# Antibody variants against a polymerase beta nucleotidyltransferase domain-containing protein

The target was a polymerase beta nucleotidyltransferase domain-containing protein from Bacteroidota.

Target sequence: MVIKENYCRAEEIGLSNEDLNKIRLVFTSFSKIEQVLLYGSRAKGSAKTYSDIDITLIGDYLDLNTKYNLDLALDDLYLPYTFDISIFSNIDNPDLLSHIERMGKLLYTI

Starting antibody Fv, with heavy (HC) and light (LC) chains each numbered sequentially: VH: QVQLQESGPGLVKPSQTLSLTCSFSGFSLTGILEAVGWIRQPSGKGLEWLAHIYGGGDTAYNPSLKSRLTISKDTSKNQVSLKITSVTAADTAVYFCARVVIVNLEKNSWGQGTLVTVSS VL: DIQMTQSTSSLSASVGDRVTITCRASQSVFDYLNWYQQKPGKAVKLLIYWASSLQSGVPSRFSGSGSGTDYTLTISSLQQEDFATYFCQQFISNQWTFGQGTKLEIK

The two are predicted to dock like this:
Amino acid sequence: MVIKENYCRAEEIGLSNEDLNKIRLVFTSFSKIEQVLLYGSRAKGSAKTYSDIDITLIGDYLDLNTKYNLDLALDDLYLPYTFDISIFSNIDNPDLLSHIERMGKLLYTI
Amino acid sequence: QVQLQESGPGLVKPSQTLSLTCSFSGFSLTGILEAVGWIRQPSGKGLEWLAHIYGGGDTAYNPSLKSRLTISKDTSKNQVSLKITSVTAADTAVYFCARVVIVNLEKNSWGQGTLVTVSS
Amino acid sequence: DIQMTQSTSSLSASVGDRVTITCRASQSVFDYLNWYQQKPGKAVKLLIYWASSLQSGVPSRFSGSGSGTDYTLTISSLQQEDFATYFCQQFISNQWTFGQGTKLEIK
């Protein structure tokens, strides 16, 4: 679907390497997640230290149970961020889709 | 204190199904970020990962062996089981189970291993 | 799938030597790499996690370094008890892929 070739660096999105490493590891425990794209203020380079982390999940078999369990797993990291999680195939807003395609950054891929 | 202990049949005939059980204490496998898995080691050879299962039920399998492997858990018994179908002499190895806590890797721990020999 | 290669299968050194063991991944593993020690007849022991973090109880003569595809375990002053086989292992791909192992023999 949306192909990004290189992982973004922590400094590009306003995170520490330690925090980004923990976040990426959570995705590895969800076999249905094929890619995770970051968008919003962190993808645009305008994020503040504790701005939301806006992510969208790519995968053929994603469902609401995957999204719910991912939200719980990210909460268990006890990081000072709020995650806004969506499934890419469920996004209908053309302005949002355009933003993700133009500015989205690769956070995780299988 | 976390402990993992492998149990298995010791000896299995070719073409049969090998069943292994990992019994553990000191933790319950309920966390989404926590897994128990199986690794084997043929005599004089390296470590080969087989499969693992997370507290949330998601599984992963070694692609070269996936068609022969089934991993499952019984959370109430603190057990994780592995089945390997259609065994041959190449499946003779020491089998280890191990706990991995994805974001707290210092908490990883291994059982002592159990030898399984495939022989007629 | 990510392949992990330890190009040296066996190496000999003397007590007091500096020893390096290398591990190469077929693609970047972003420091998601562990080092293990296995002595004959003993359980597998975690030495280094996250490429460079020393496990509690492991002597400070052990260290890990590297990035991307190339990682190194170093023993700064080899001791008699360091006779063992050493394995690297990646964990970024939801596969616990091990290198082939490097057997360290003490003269």

All structures and binding outcomes here were computed rather than measured.

## Round 1

The edit was N to R at LC position 94, in CDR-L3, where asparagine lay against target T28 and hydrogen-bonded to its backbone. The variant was predicted to bind far better and became the reference, the design to beat. Arginine kept both interactions and also reached target S31, so its length probably helped.

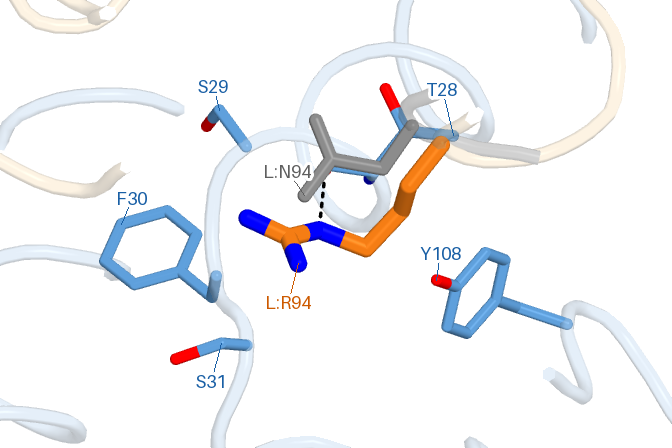
N to R at LC position 94, with the old side chain gray, the new one orange and target residues, including T28 and S31, blue. Dashes in these pictures mark polar contacts in a single prediction; the text counts only contacts that most of the models share.

## Round 2

D to N at HC position 58 altered a CDR-H2 aspartate that touched target F30 and hydrogen-bonded to the side chain and backbone of target S31. Against the reference, it likely lost on binding. Asparagine bonded to the target S29 backbone instead, suggesting that S31 was better served by a carboxylate's two acceptor oxygens.

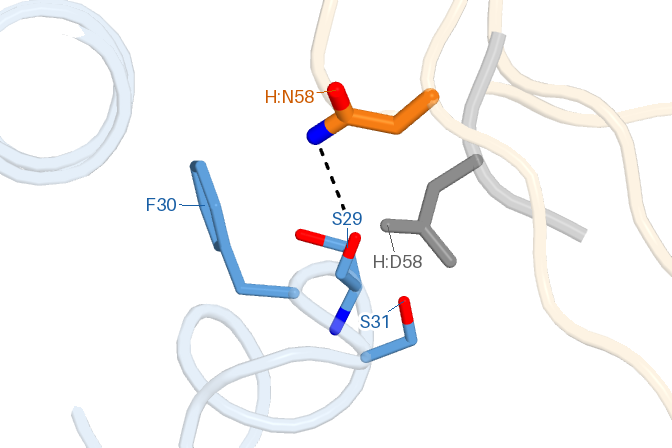
D to N at HC position 58, beside target S29, F30 and S31.

## Round 3

V to E at HC position 103 replaced a CDR-H3 valine resting on target K22 and L77. Compared with the reference, its predicted binding was about equal, and valine stayed. Glutamate only grazed those residues, apparently gaining nothing from the lysine's nearby charge.

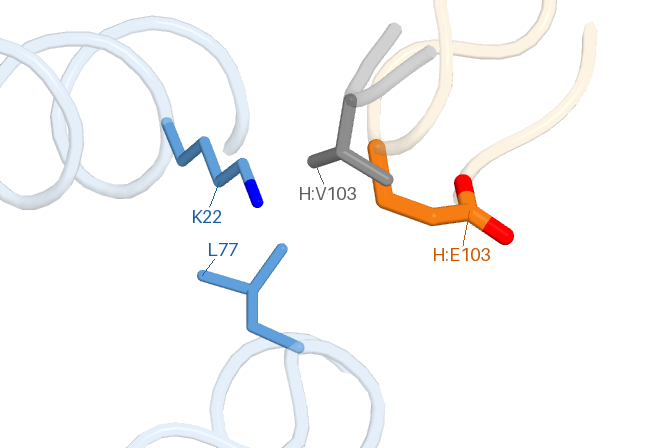
V to E at HC position 103, near target K22 and L77.

## Round 4

This round paired F to I at LC position 91 with R to Q at LC position 94. The CDR-L3 phenylalanine had touched target L25, and the arginine T28 and S31. The variant was predicted to bind worse. Isoleucine scarcely met L25, while glutamine traded the T28 hydrogen bond for bonds to target Y108 and the F30 backbone. Either edit could have been responsible.

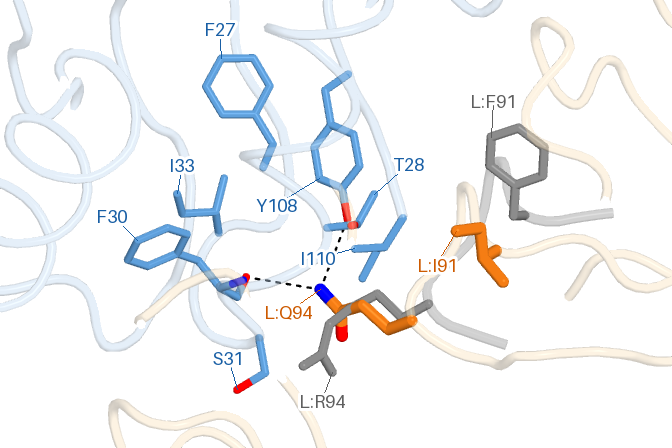
F to I at LC position 91 and R to Q at 94, with target T28, F30 and Y108.

## Round 5

V to Q at HC position 103 put a neutral amide where valine contacted target K22 and L77. It likely tied with the reference on binding and was not kept. Glutamine merely brushed L77, so valine's packing seemed to contribute little.

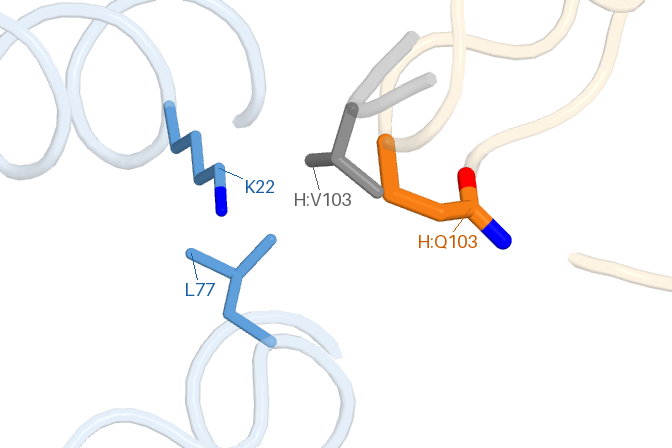
V to Q at HC position 103, near target K22 and L77.

## Round 6

R to K at LC position 94 exchanged the arginine spanning target T28 and S31 for another cation. Its computed binding was far worse than the reference's. Lysine bonded to target Y108 and the F30 backbone but lost the T28 hydrogen bond and S31 contact. Arginine's reach and bonding geometry probably mattered more than charge alone.

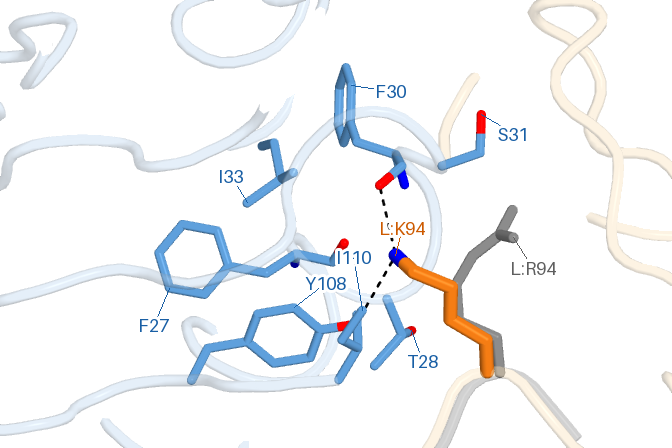
R to K at LC position 94, with target T28, F30, S31 and Y108.

## Round 7

I to G at HC position 32, in CDR-H1, came with F to L at LC position 91. Isoleucine had contacted target F30, N69 and A73, and phenylalanine target L25. The variant was predicted to bind far worse. Glycine offered only a backbone hydrogen bond to target S29, leucine hardly reached L25, and LC W50 lost its packing. Reduced nonpolar contact was a plausible cause, though the edits' shares were unresolved.

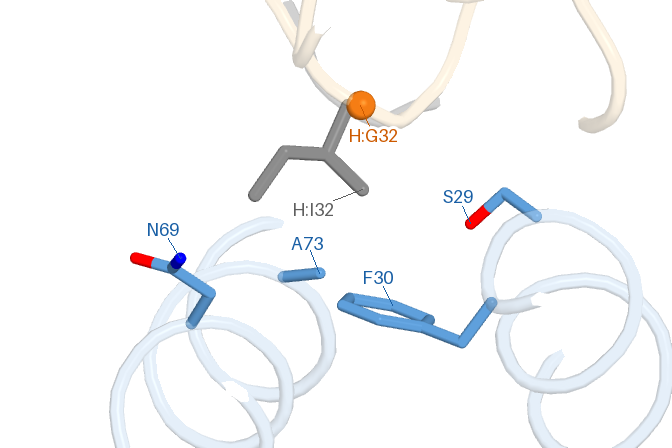
I to G at HC position 32, with target S29, F30, N69 and A73.

## Round 8

D to T at HC position 58 replaced the aspartate bonded to target S31. Against the reference, it likely lost heavily on binding. Threonine could not be placed reliably, so no contacts explained the result, although it fitted a preference for the carboxylate.

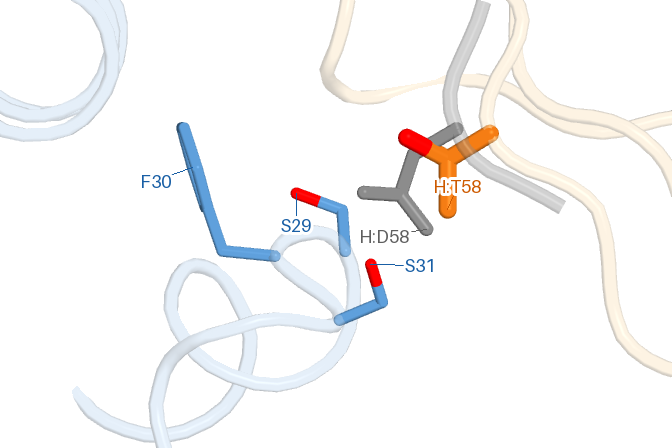
D to T at HC position 58, beside target S29, F30 and S31.

## Round 9

I to L at HC position 32 accompanied I to F at LC position 92. The HC isoleucine had touched target F30, N69 and A73, and the LC one, in CDR-L3, target Y7. Predicted binding improved on the reference, and both edits were carried forward. Leucine retained N69 and A73, while phenylalanine met Y7. Aromatic pairing may have helped, but this round did not separate the edits.

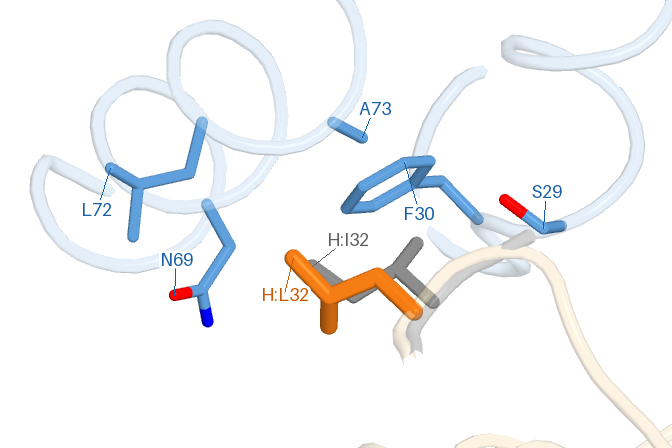
I to L at HC position 32, with target F30, N69 and A73.

## Round 10

W to G at LC position 50 removed the CDR-L2 indole covering target N21 and L25. The variant was expected to bind worse. Glycine made no lasting contact, probably leaving the hydrophobic L25 less buried.

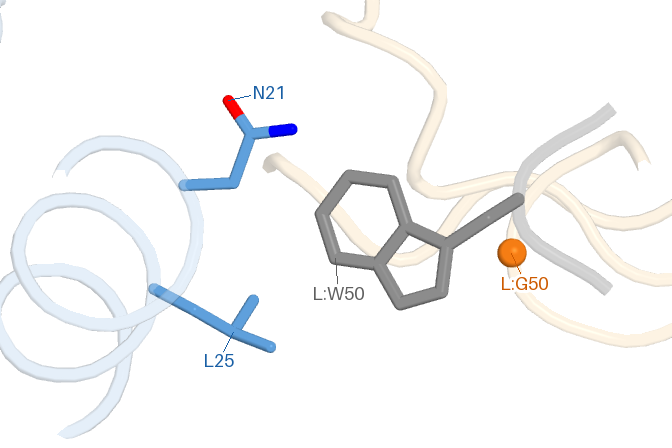
W to G at LC position 50, near target N21 and L25.

## Round 11

Y to N at LC position 32 shortened a CDR-L1 residue that lay against target N21 and L25 and hydrogen-bonded to N21. It likely tied on binding, leaving the reference unchanged. Asparagine only skimmed both residues, which suggested that tyrosine's contacts brought little net benefit.

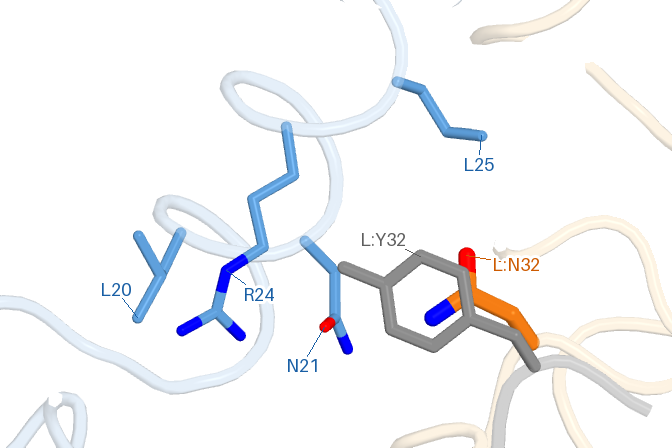
Y to N at LC position 32, with target N21, R24 and L25.

## Round 12

Y to A at LC position 32 cut the same tyrosine on target N21 and L25 down to a methyl group. Modelled binding was better, making this the new reference. Alanine still touched L25. LC F30 gained contact with target R24 and a backbone hydrogen bond to N21, while LC W50 reached target K22. A small nonpolar residue may have let its neighbors settle closer.

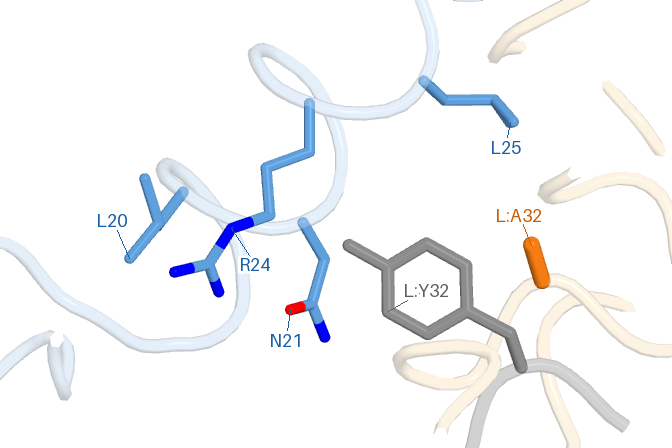
Y to A at LC position 32, with target N21, R24 and L25.

## Round 13

F to Y at LC position 92 was combined with R to T at LC position 94. Phenylalanine by then sat among target Y7, R24, T28 and Y108, and arginine bridged T28 and S31. The variant was predicted to bind worse. Tyrosine kept most of the packing and hydrogen-bonded to Y7, whereas threonine hardly reached T28. Losing arginine seemed the likelier cause, though it was not isolated.

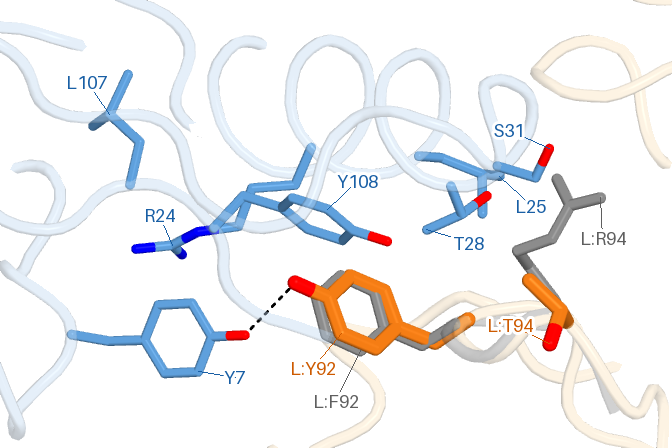
F to Y at LC position 92 and R to T at 94, with target Y7, T28 and Y108.

## Round 14

The edits were F to S at LC position 30 and A to L at LC position 32. In CDR-L1, phenylalanine had covered target Y7 and R24, and alanine target L25. Against the reference, the pair likely lost on binding. Serine kept the backbone bond to target N21 but lost the ring's contacts, while leucine touched N21 and L25. The missing ring, renewed bulk at 32, or both could have been responsible.

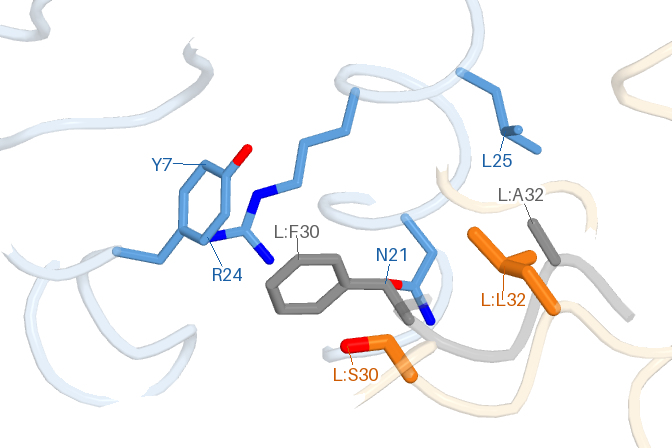
F to S at LC position 30 and A to L at 32, with target Y7, N21, R24 and L25.

## Round 15

W to L at LC position 50 replaced the tryptophan lying across target N21, K22 and L25. Its computed binding fell below the reference's. Leucine made only glancing contact with L25, suggesting that hydrophobicity without the indole's breadth was insufficient.

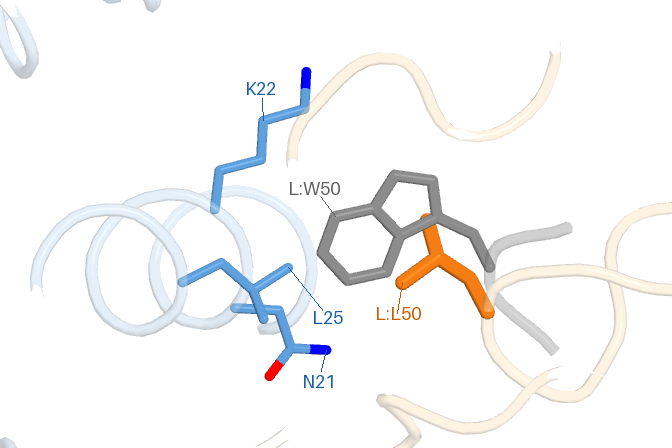
W to L at LC position 50, near target N21, K22 and L25.

## Round 16

F to L at LC position 92 removed the ring nestled among target Y7, R24, T28 and Y108. The variant was predicted to bind far worse. Leucine held only Y7, so a broad, flat side chain probably filled this site better than a branched one.

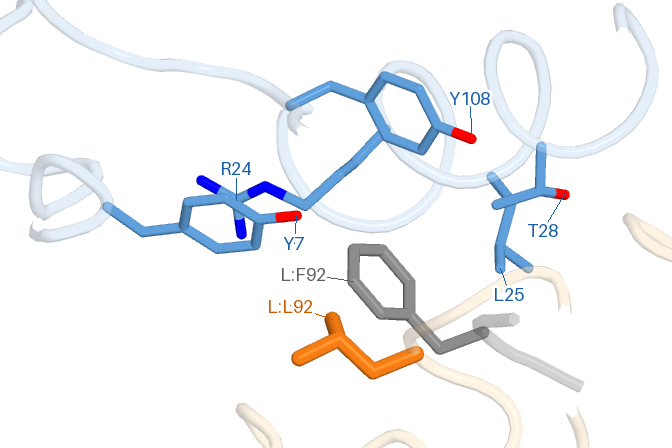
F to L at LC position 92, with target Y7, R24, T28 and Y108.

## Round 17

L to Y at HC position 33 came with D to G at HC position 58. The CDR-H1 leucine had touched target V26 and A73, and aspartate had bonded to target S31. Predicted binding was far worse than the reference's. The modelled arrangement was too uncertain to say why, though crowding by tyrosine and loss of the carboxylate were both plausible.

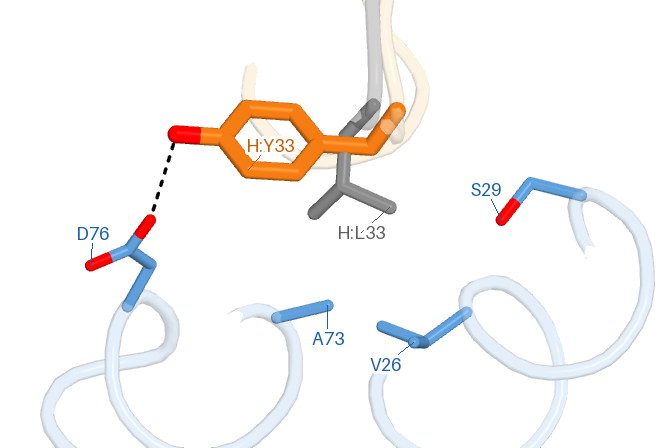
L to Y at HC position 33, near target V26 and A73.

## The final design and what the predictions favored

The best design came from round 12 and was predicted to bind far better than the start. It carried I to L at HC position 32 and, on the LC, Y to A at position 32, I to F at position 92 and N to R at position 94.

Final sequence: VH: QVQLQESGPGLVKPSQTLSLTCSFSGFSLTGLLEAVGWIRQPSGKGLEWLAHIYGGGDTAYNPSLKSRLTISKDTSKNQVSLKITSVTAADTAVYFCARVVIVNLEKNSWGQGTLVTVSS VL: DIQMTQSTSSLSASVGDRVTITCRASQSVFDALNWYQQKPGKAVKLLIYWASSLQSGVPSRFSGSGSGTDYTLTISSLQQEDFATYFCQQFFSRQWTFGQGTKLEIK

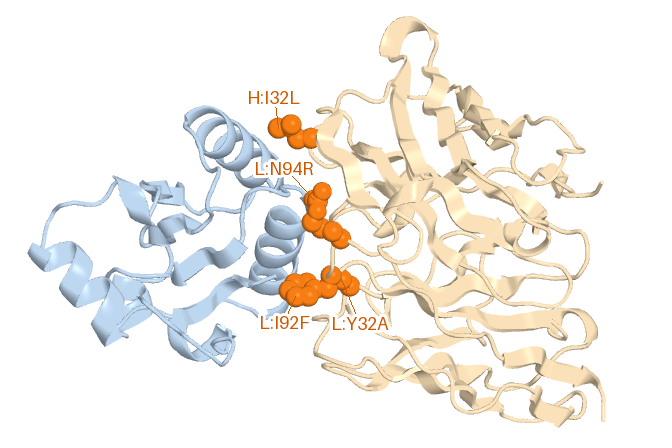
The final complex, with the target pale blue, the binder pale orange and side chains that differ from the start as orange spheres.

The predictions favored broad aromatic side chains along the target helix from N21 to T28: LC W50 over N21, K22 and L25, and LC F92 between that helix and target Y7 and Y108. LC F30 probably helped too, although it was never edited alone. Beside these rings, LC position 32 did best as a small alanine.

Around target T28 and S31, the preferred partners were polar and specific, with LC R94 bonding to the T28 backbone and HC D58 to S31. HC L32 and L33 supplied aliphatic contact with target V26, N69 and A73, on weaker evidence from paired edits, while HC position 103 tolerated polar replacements. For predicted binding, the edits to avoid were shrinking the rings at LC positions 50 and 92 and replacing LC R94 or HC D58, even with their close relatives lysine and asparagine.